Engineer: The target is an archaeal nucleotidyltransferase domain-containing protein, possibly just one domain of it: MQIIRDTVINEARKEGVKVKDIILFGSRARGDYKEDSDWDLLIVVGSSPDRESVRRLQYRIYRALSRNRIYCDIIVVSEEYYVKYKNIVGTIAYYAHQEGKRVE

The starting minibinder is: MKEIEEELNPERRKEFKKFVKEIVKDVEEELKKRGLTAEEIKAFLKKVFDSMMEIYEKLGADSIVDNADPFKKGVKFWLRRYVEKIKKKLQ

The two are predicted to dock like this:
Amino acid sequence: MQIIRDTVINEARKEGVKVKDIILFGSRARGDYKEDSDWDLLIVVGSSPDRESVRRLQYRIYRALSRNRIYCDIIVVSEEYYVKYKNIVGTIAYYAHQEGKRVE
Amino acid sequence: MKEIEEELNPERRKEFKKFVKEIVKDVEEELKKRGLTAEEIKAFLKKVFDSMMEIYEKLGADSIVDNADPFKKGVKFWLRRYVEKIKKKLQ
């Protein structure tokens, strides 16, 4: 988990983006995963970066983690998005809120 | 869906329609590839559309367009859970 946290913060800093939270969710957070299950990471950021910046940051984190053989689905959202959507069933914020574990 | 379209300016309405078509196509292709029936695919799409309507009712039509990318990623996650649920029923 330390590699994940360090990588996310380092890549976000390169893009000028402040990380507010890193949330592991899905089967890995629930504990009912298989050895080959994906890691699902929601990264909550303190600004509202434009769409291109979000896509670039998601790709950078994915690439950096894959070099360490860690394969994750990376989703970057603003803090405003997380707060607004966390109670709407079916959204990624909802699942992260319900079952997610902070990566500290 | 017509309610959402009516509240969007013409350029955003076009963007919304493209977004919905992409979701339907991506969901149908992926669930067919995983062996789900047409009925199971329709049921999942209904859930996705119900979620869109809730977003519309709570946050407005522009919120759907503004947040299309994270919503599509959420649908991918939801799709995997849906498939897992169906396959566990068969065990």

Analyst: All structures here are modeled, and every effect on binding is a prediction drawn from them, not a measurement.

Engineer: What happens with the binder replacements E54D and F77L?

Analyst: The predicted effect is strongly negative. In the starting design, E54 rests against target I88, while F77 nestles among target F25, G26, D40, I92 and Y95. Both side chains shrink, and the variant has no reliable placement. Losing the aromatic ring may leave that pocket underfilled, but either replacement could be responsible.

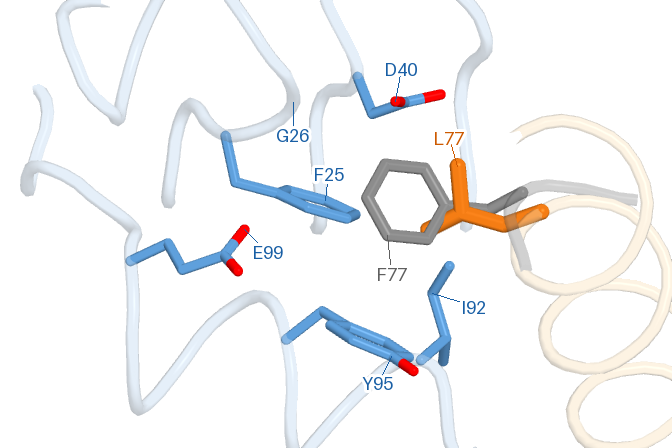
F77L is shown with the old side chain gray, the new one orange, and target F25, G26, D40, I92, Y95 and E99 blue. Here and below, any dashes link polar atoms that lie close in one sampled model; the text follows the consensus of the predictions, so the two can differ.

Engineer: And R80N on its own?

Analyst: That is a large predicted loss, so the starting design remains the reference. Binder R80 forms a salt bridge with target D40, which short, neutral asparagine cannot reproduce. That probably matters, although the new pose is too uncertain to interpret.

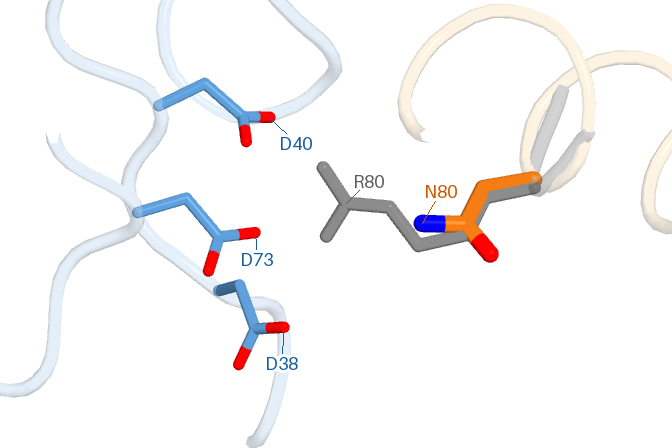
R80N is overlaid on the earlier design's pose, beside target D38, D40 and D73.

Engineer: How about L59H with W78M?

Analyst: This variant is more likely to bind, by the model, and becomes the reference. H59 keeps leucine's packing against target K84 and Y85. M78 still touches target G90 and Y95, without tryptophan's hydrogen bond to Y95. Binder S63 also loses its backbone hydrogen bond to target Y85. These contacts don't explain the gain, and neither replacement can take sole credit.

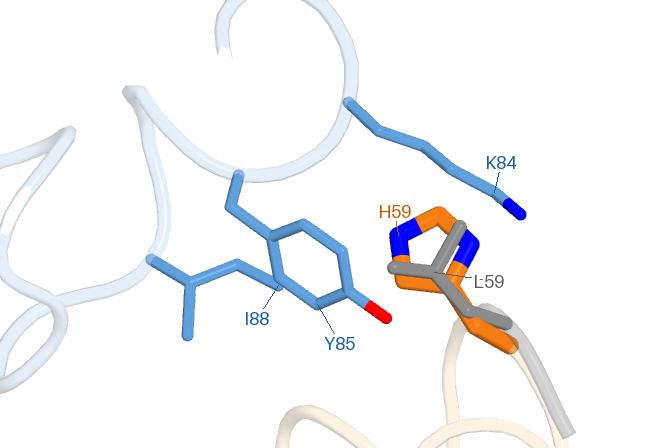
L59H appears beside target K84, Y85 and I88.

Engineer: What do D69W and M78S do from there?

Analyst: Predicted binding is about the same, so neither is kept. Position 69 trades salt bridges with target R51 and R55 for packing against Q58 and I75. S78 leaves target G90 but touches and hydrogen-bonds to Y95. Binder H59 gains a hydrogen bond to the target's K84 backbone, while binder K73 loses one to the I74 backbone. These exchanges may cancel.

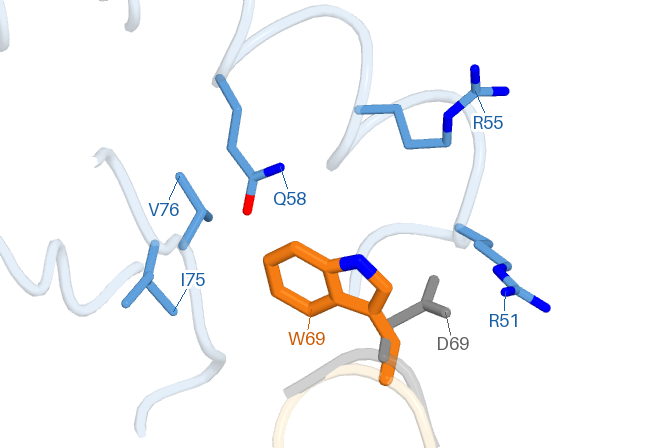
D69W is drawn with target R51, R55, Q58, I75 and V76.

Engineer: What about P70E?

Analyst: The predicted effect is roughly neutral, and proline stays. Glutamate lies against target Y81 just as proline does, with no new partner for its charge. Binder H59 again picks up the hydrogen bond to target K84, without evident benefit.

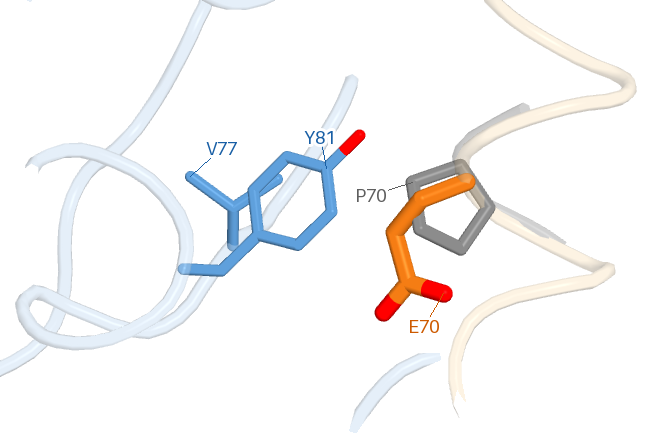
P70E sits beside target V77 and Y81.

Engineer: Suppose G74W and F77W come together?

Analyst: The model makes binding far less likely. In the reference, G74 only grazes target G90 and I92, and F77 already occupies the adjoining pocket around target F25 and Y95. The tryptophans may overcrowd this area, but there is no dependable pose to confirm it.

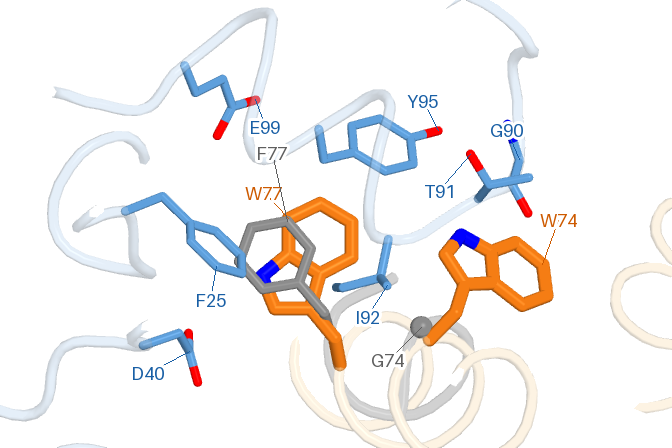
F77W and G74W appear with target residues including F25, G90, I92 and Y95.

Engineer: How does P70L fare?

Analyst: It gives a predicted gain and joins the reference. Leucine keeps the contact with target Y81 and also reaches V77, suggesting better coverage of a hydrophobic patch. Binder K73 loses its hydrogen bond to target I74. Binder H59 gains the one to target K84, but that also happens with P70E, so the added packing is the likelier cause.

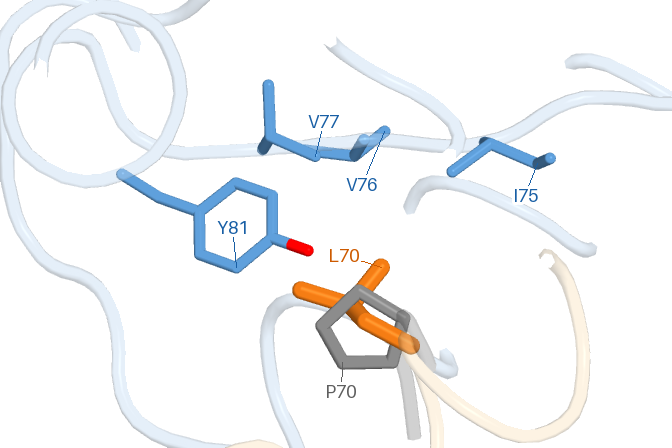
P70L is shown against target I75, V76, V77 and Y81.

Engineer: And S63A?

Analyst: The prediction hardly moves, so serine is retained. Both side chains only brush target Y85, which suggests the hydroxyl contributes little in this reference.

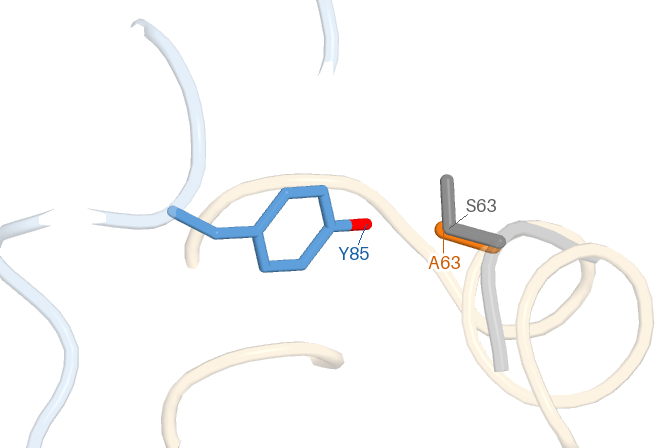
S63A is drawn near target Y85.

Engineer: What follows from D69S with L70S?

Analyst: A large predicted loss. D69's salt bridge with target R55 disappears, and S69 finds no lasting partner. S70 touches target Y81 but no longer V77. An earlier variant gives up D69's salt bridges without a net penalty, which points toward position 70, though this pair cannot settle it.

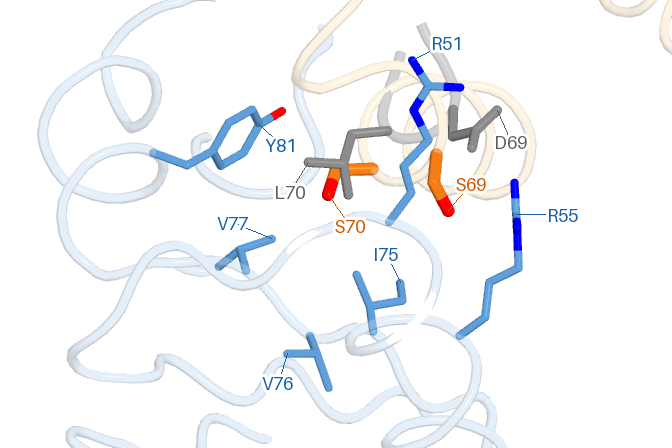
L70S and D69S appear with target residues including R51, R55, V77 and Y81.

Engineer: What does K73R do?

Analyst: It leaves predicted binding essentially level, and lysine stays. Arginine preserves the packing against target I75, adding a salt bridge to target D73 and a hydrogen bond to the I74 backbone. However, binder R80 loses its own bridge to D73, so the acid may simply be switching partners.

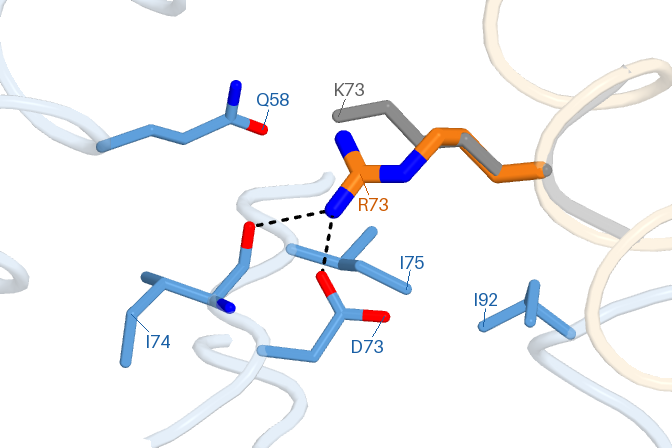
Binder K73R is shown with target Q58, D73, I74, I75 and I92.

Engineer: And I55L?

Analyst: The predicted effect is sharply negative. Like isoleucine, leucine lies against target Y85 and I88, and it even adds T91, so the contacts alone don't account for the loss. The two side chains have the same size but branch differently, so this spot may demand a particular shape.

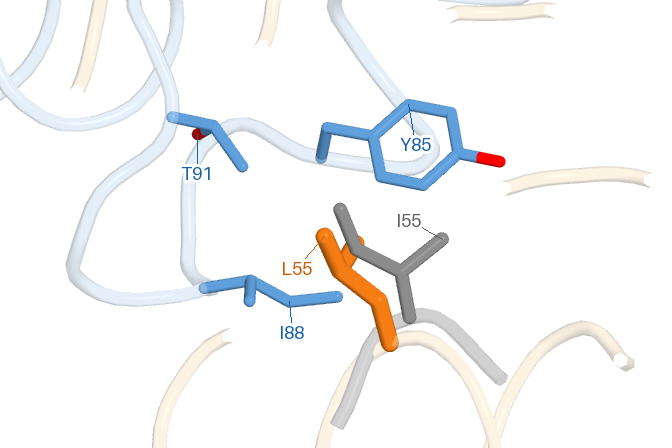
I55L sits among target Y85, I88 and T91.

Engineer: How about L70Q with E84Q?

Analyst: That variant is much less likely to bind, by the model. Q70 retains target Y81 but loses V77, while binder position 84 has no stable target contact before or after. Elsewhere, binder E15 and K76 gain salt bridges to target R51 and D73 respectively, and binder K58 leaves target I88. As with serine, losing leucine's hydrophobic reach is a plausible cause, though it isn't isolated.

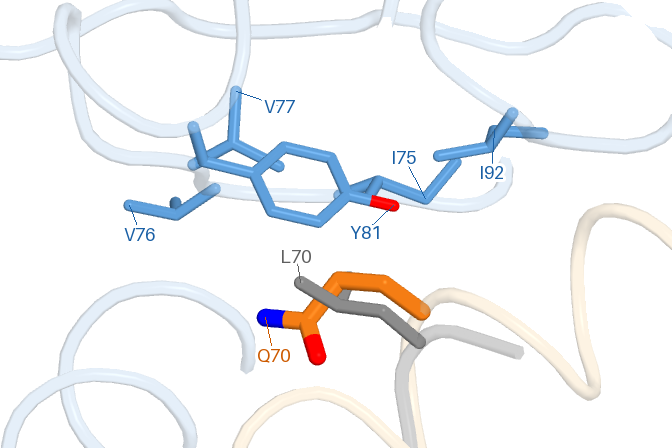
L70Q is drawn with target I75, V76, V77, Y81 and I92.

Engineer: What happens with S51E and H59Q?

Analyst: They bring a large predicted loss. S51 hydrogen-bonds to the target's V89 backbone, whereas E51 touches G90 and bonds to the T91 backbone. Q59 still hydrogen-bonds to target K84, but no longer to its backbone, and its packing shifts from K84 and Y85 to Y85 and I88. The original backbone bonds may seat the binder better, but the two effects can't be separated.

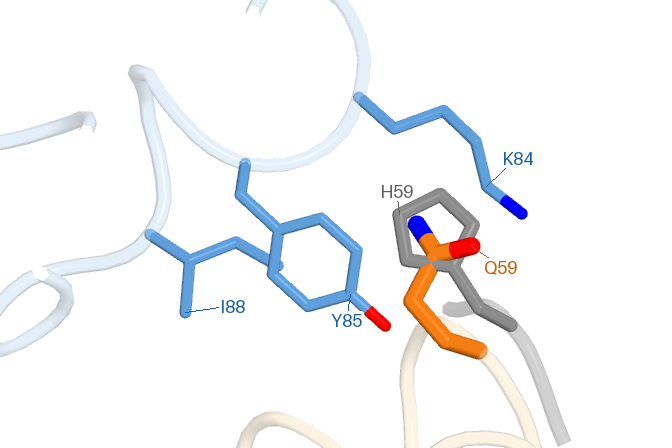
H59Q appears beside target K84, Y85 and I88.

Engineer: And S63W together with K73Q?

Analyst: Binding becomes far less likely in the model, with no trustworthy pose. S63 only skims target Y85 in the reference, and K73 leans on target I75. Tryptophan may be too bulky where alanine is tolerated, or lysine's length and charge may be missed.

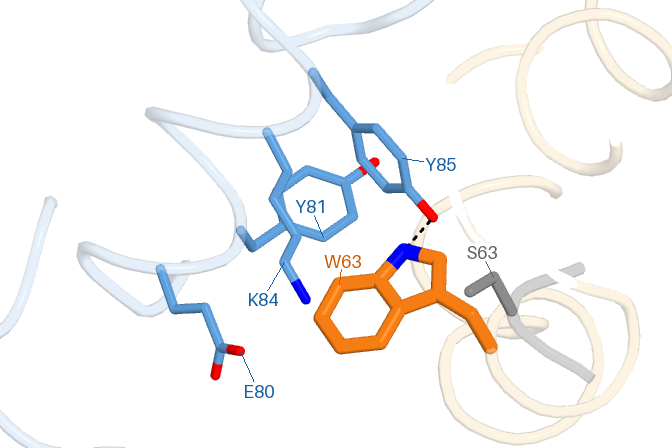
S63W is shown with target E80, Y81, K84 and Y85.

Engineer: What about S63V with G74L?

Analyst: The predicted effect is heavily negative. V63, like serine, scarcely meets target Y85. L74 presses against target G90, T91, I92 and Y95, where glycine makes little contact. Meanwhile, binder S51's hydrogen bond moves from target V89 to G90, binder E54 leaves I88, and binder I55 slides from Y85 to T91. Bulk at 74 seems to displace the neighboring interface, although valine may contribute.

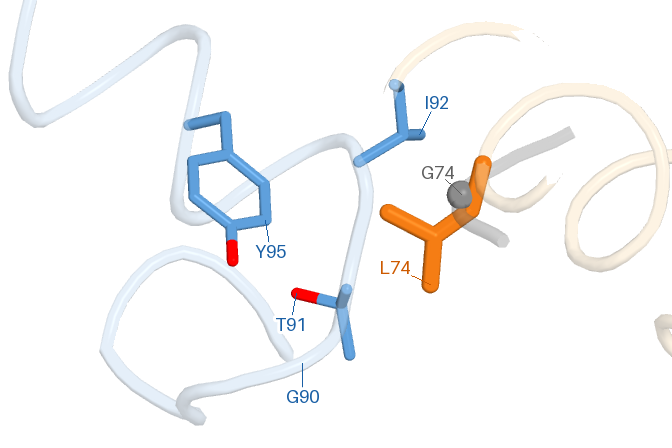
G74L is drawn against target G90, T91, I92 and Y95.

Engineer: How does R81E fare?

Analyst: The predicted effect is positive, and this becomes the reference. R81 touches target Y95 and pairs with E99, but it sits near the positive target R30. Glutamate gives up those contacts and forms a salt bridge with R30. Turning repulsion into attraction probably outweighs the losses, which include binder D69's bridge to target R55.

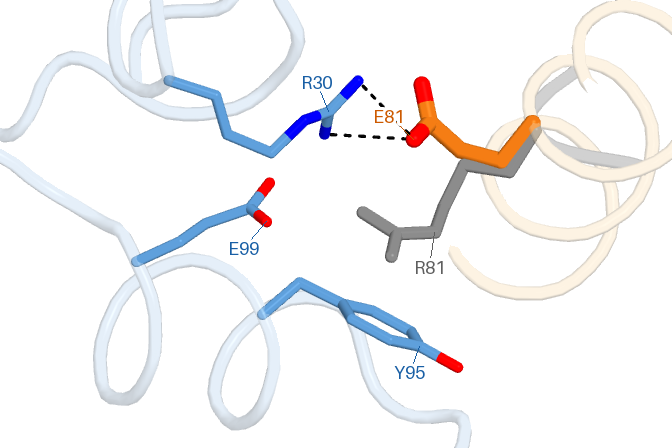
R81E appears with target R30, Y95 and E99.

Engineer: Which design is best overall?

Analyst: The one carrying L59H, P70L, W78M and R81E. It has a confidently modeled interface and a large predicted gain over the start: MKEIEEELNPERRKEFKKFVKEIVKDVEEELKKRGLTAEEIKAFLKKVFDSMMEIYEKHGADSIVDNADLFKKGVKFMLREYVEKIKKKLQ

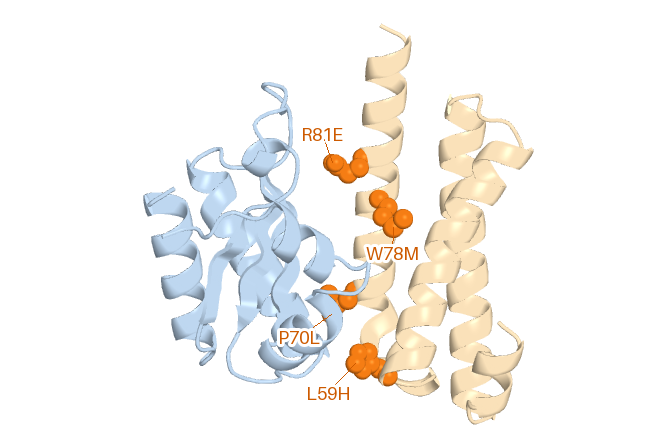
The final complex shows the target in pale blue, the binder in pale orange, and the side chains that differ from the start as orange spheres.

Engineer: So what does this target want from a binder?

Analyst: The predictions favor closely fitted hydrophobic packing from the binder's third and fourth helices. That means isoleucine at 55 against target Y85 and I88, and leucine at 70 across target V77 and Y81. Phenylalanine at 77 appears to suit the pocket of target F25, G26, I92 and Y95, with methionine alongside at 78. Serine at 51 and histidine at 59 supply hydrogen bonds to the target backbone, though positions 51, 59, 77 and 78 change only in paired replacements.

They also favor matching local charge: arginine at 80 for target D40 and D73, and glutamate at 81 for target R30. Binder K88 pairs with target D32 too, but is never varied.

The model disfavors leucine at 55 and asparagine at 80. Paired replacements also argue against bulk at 74, resizing F77, and exchanging L70 for a polar side chain.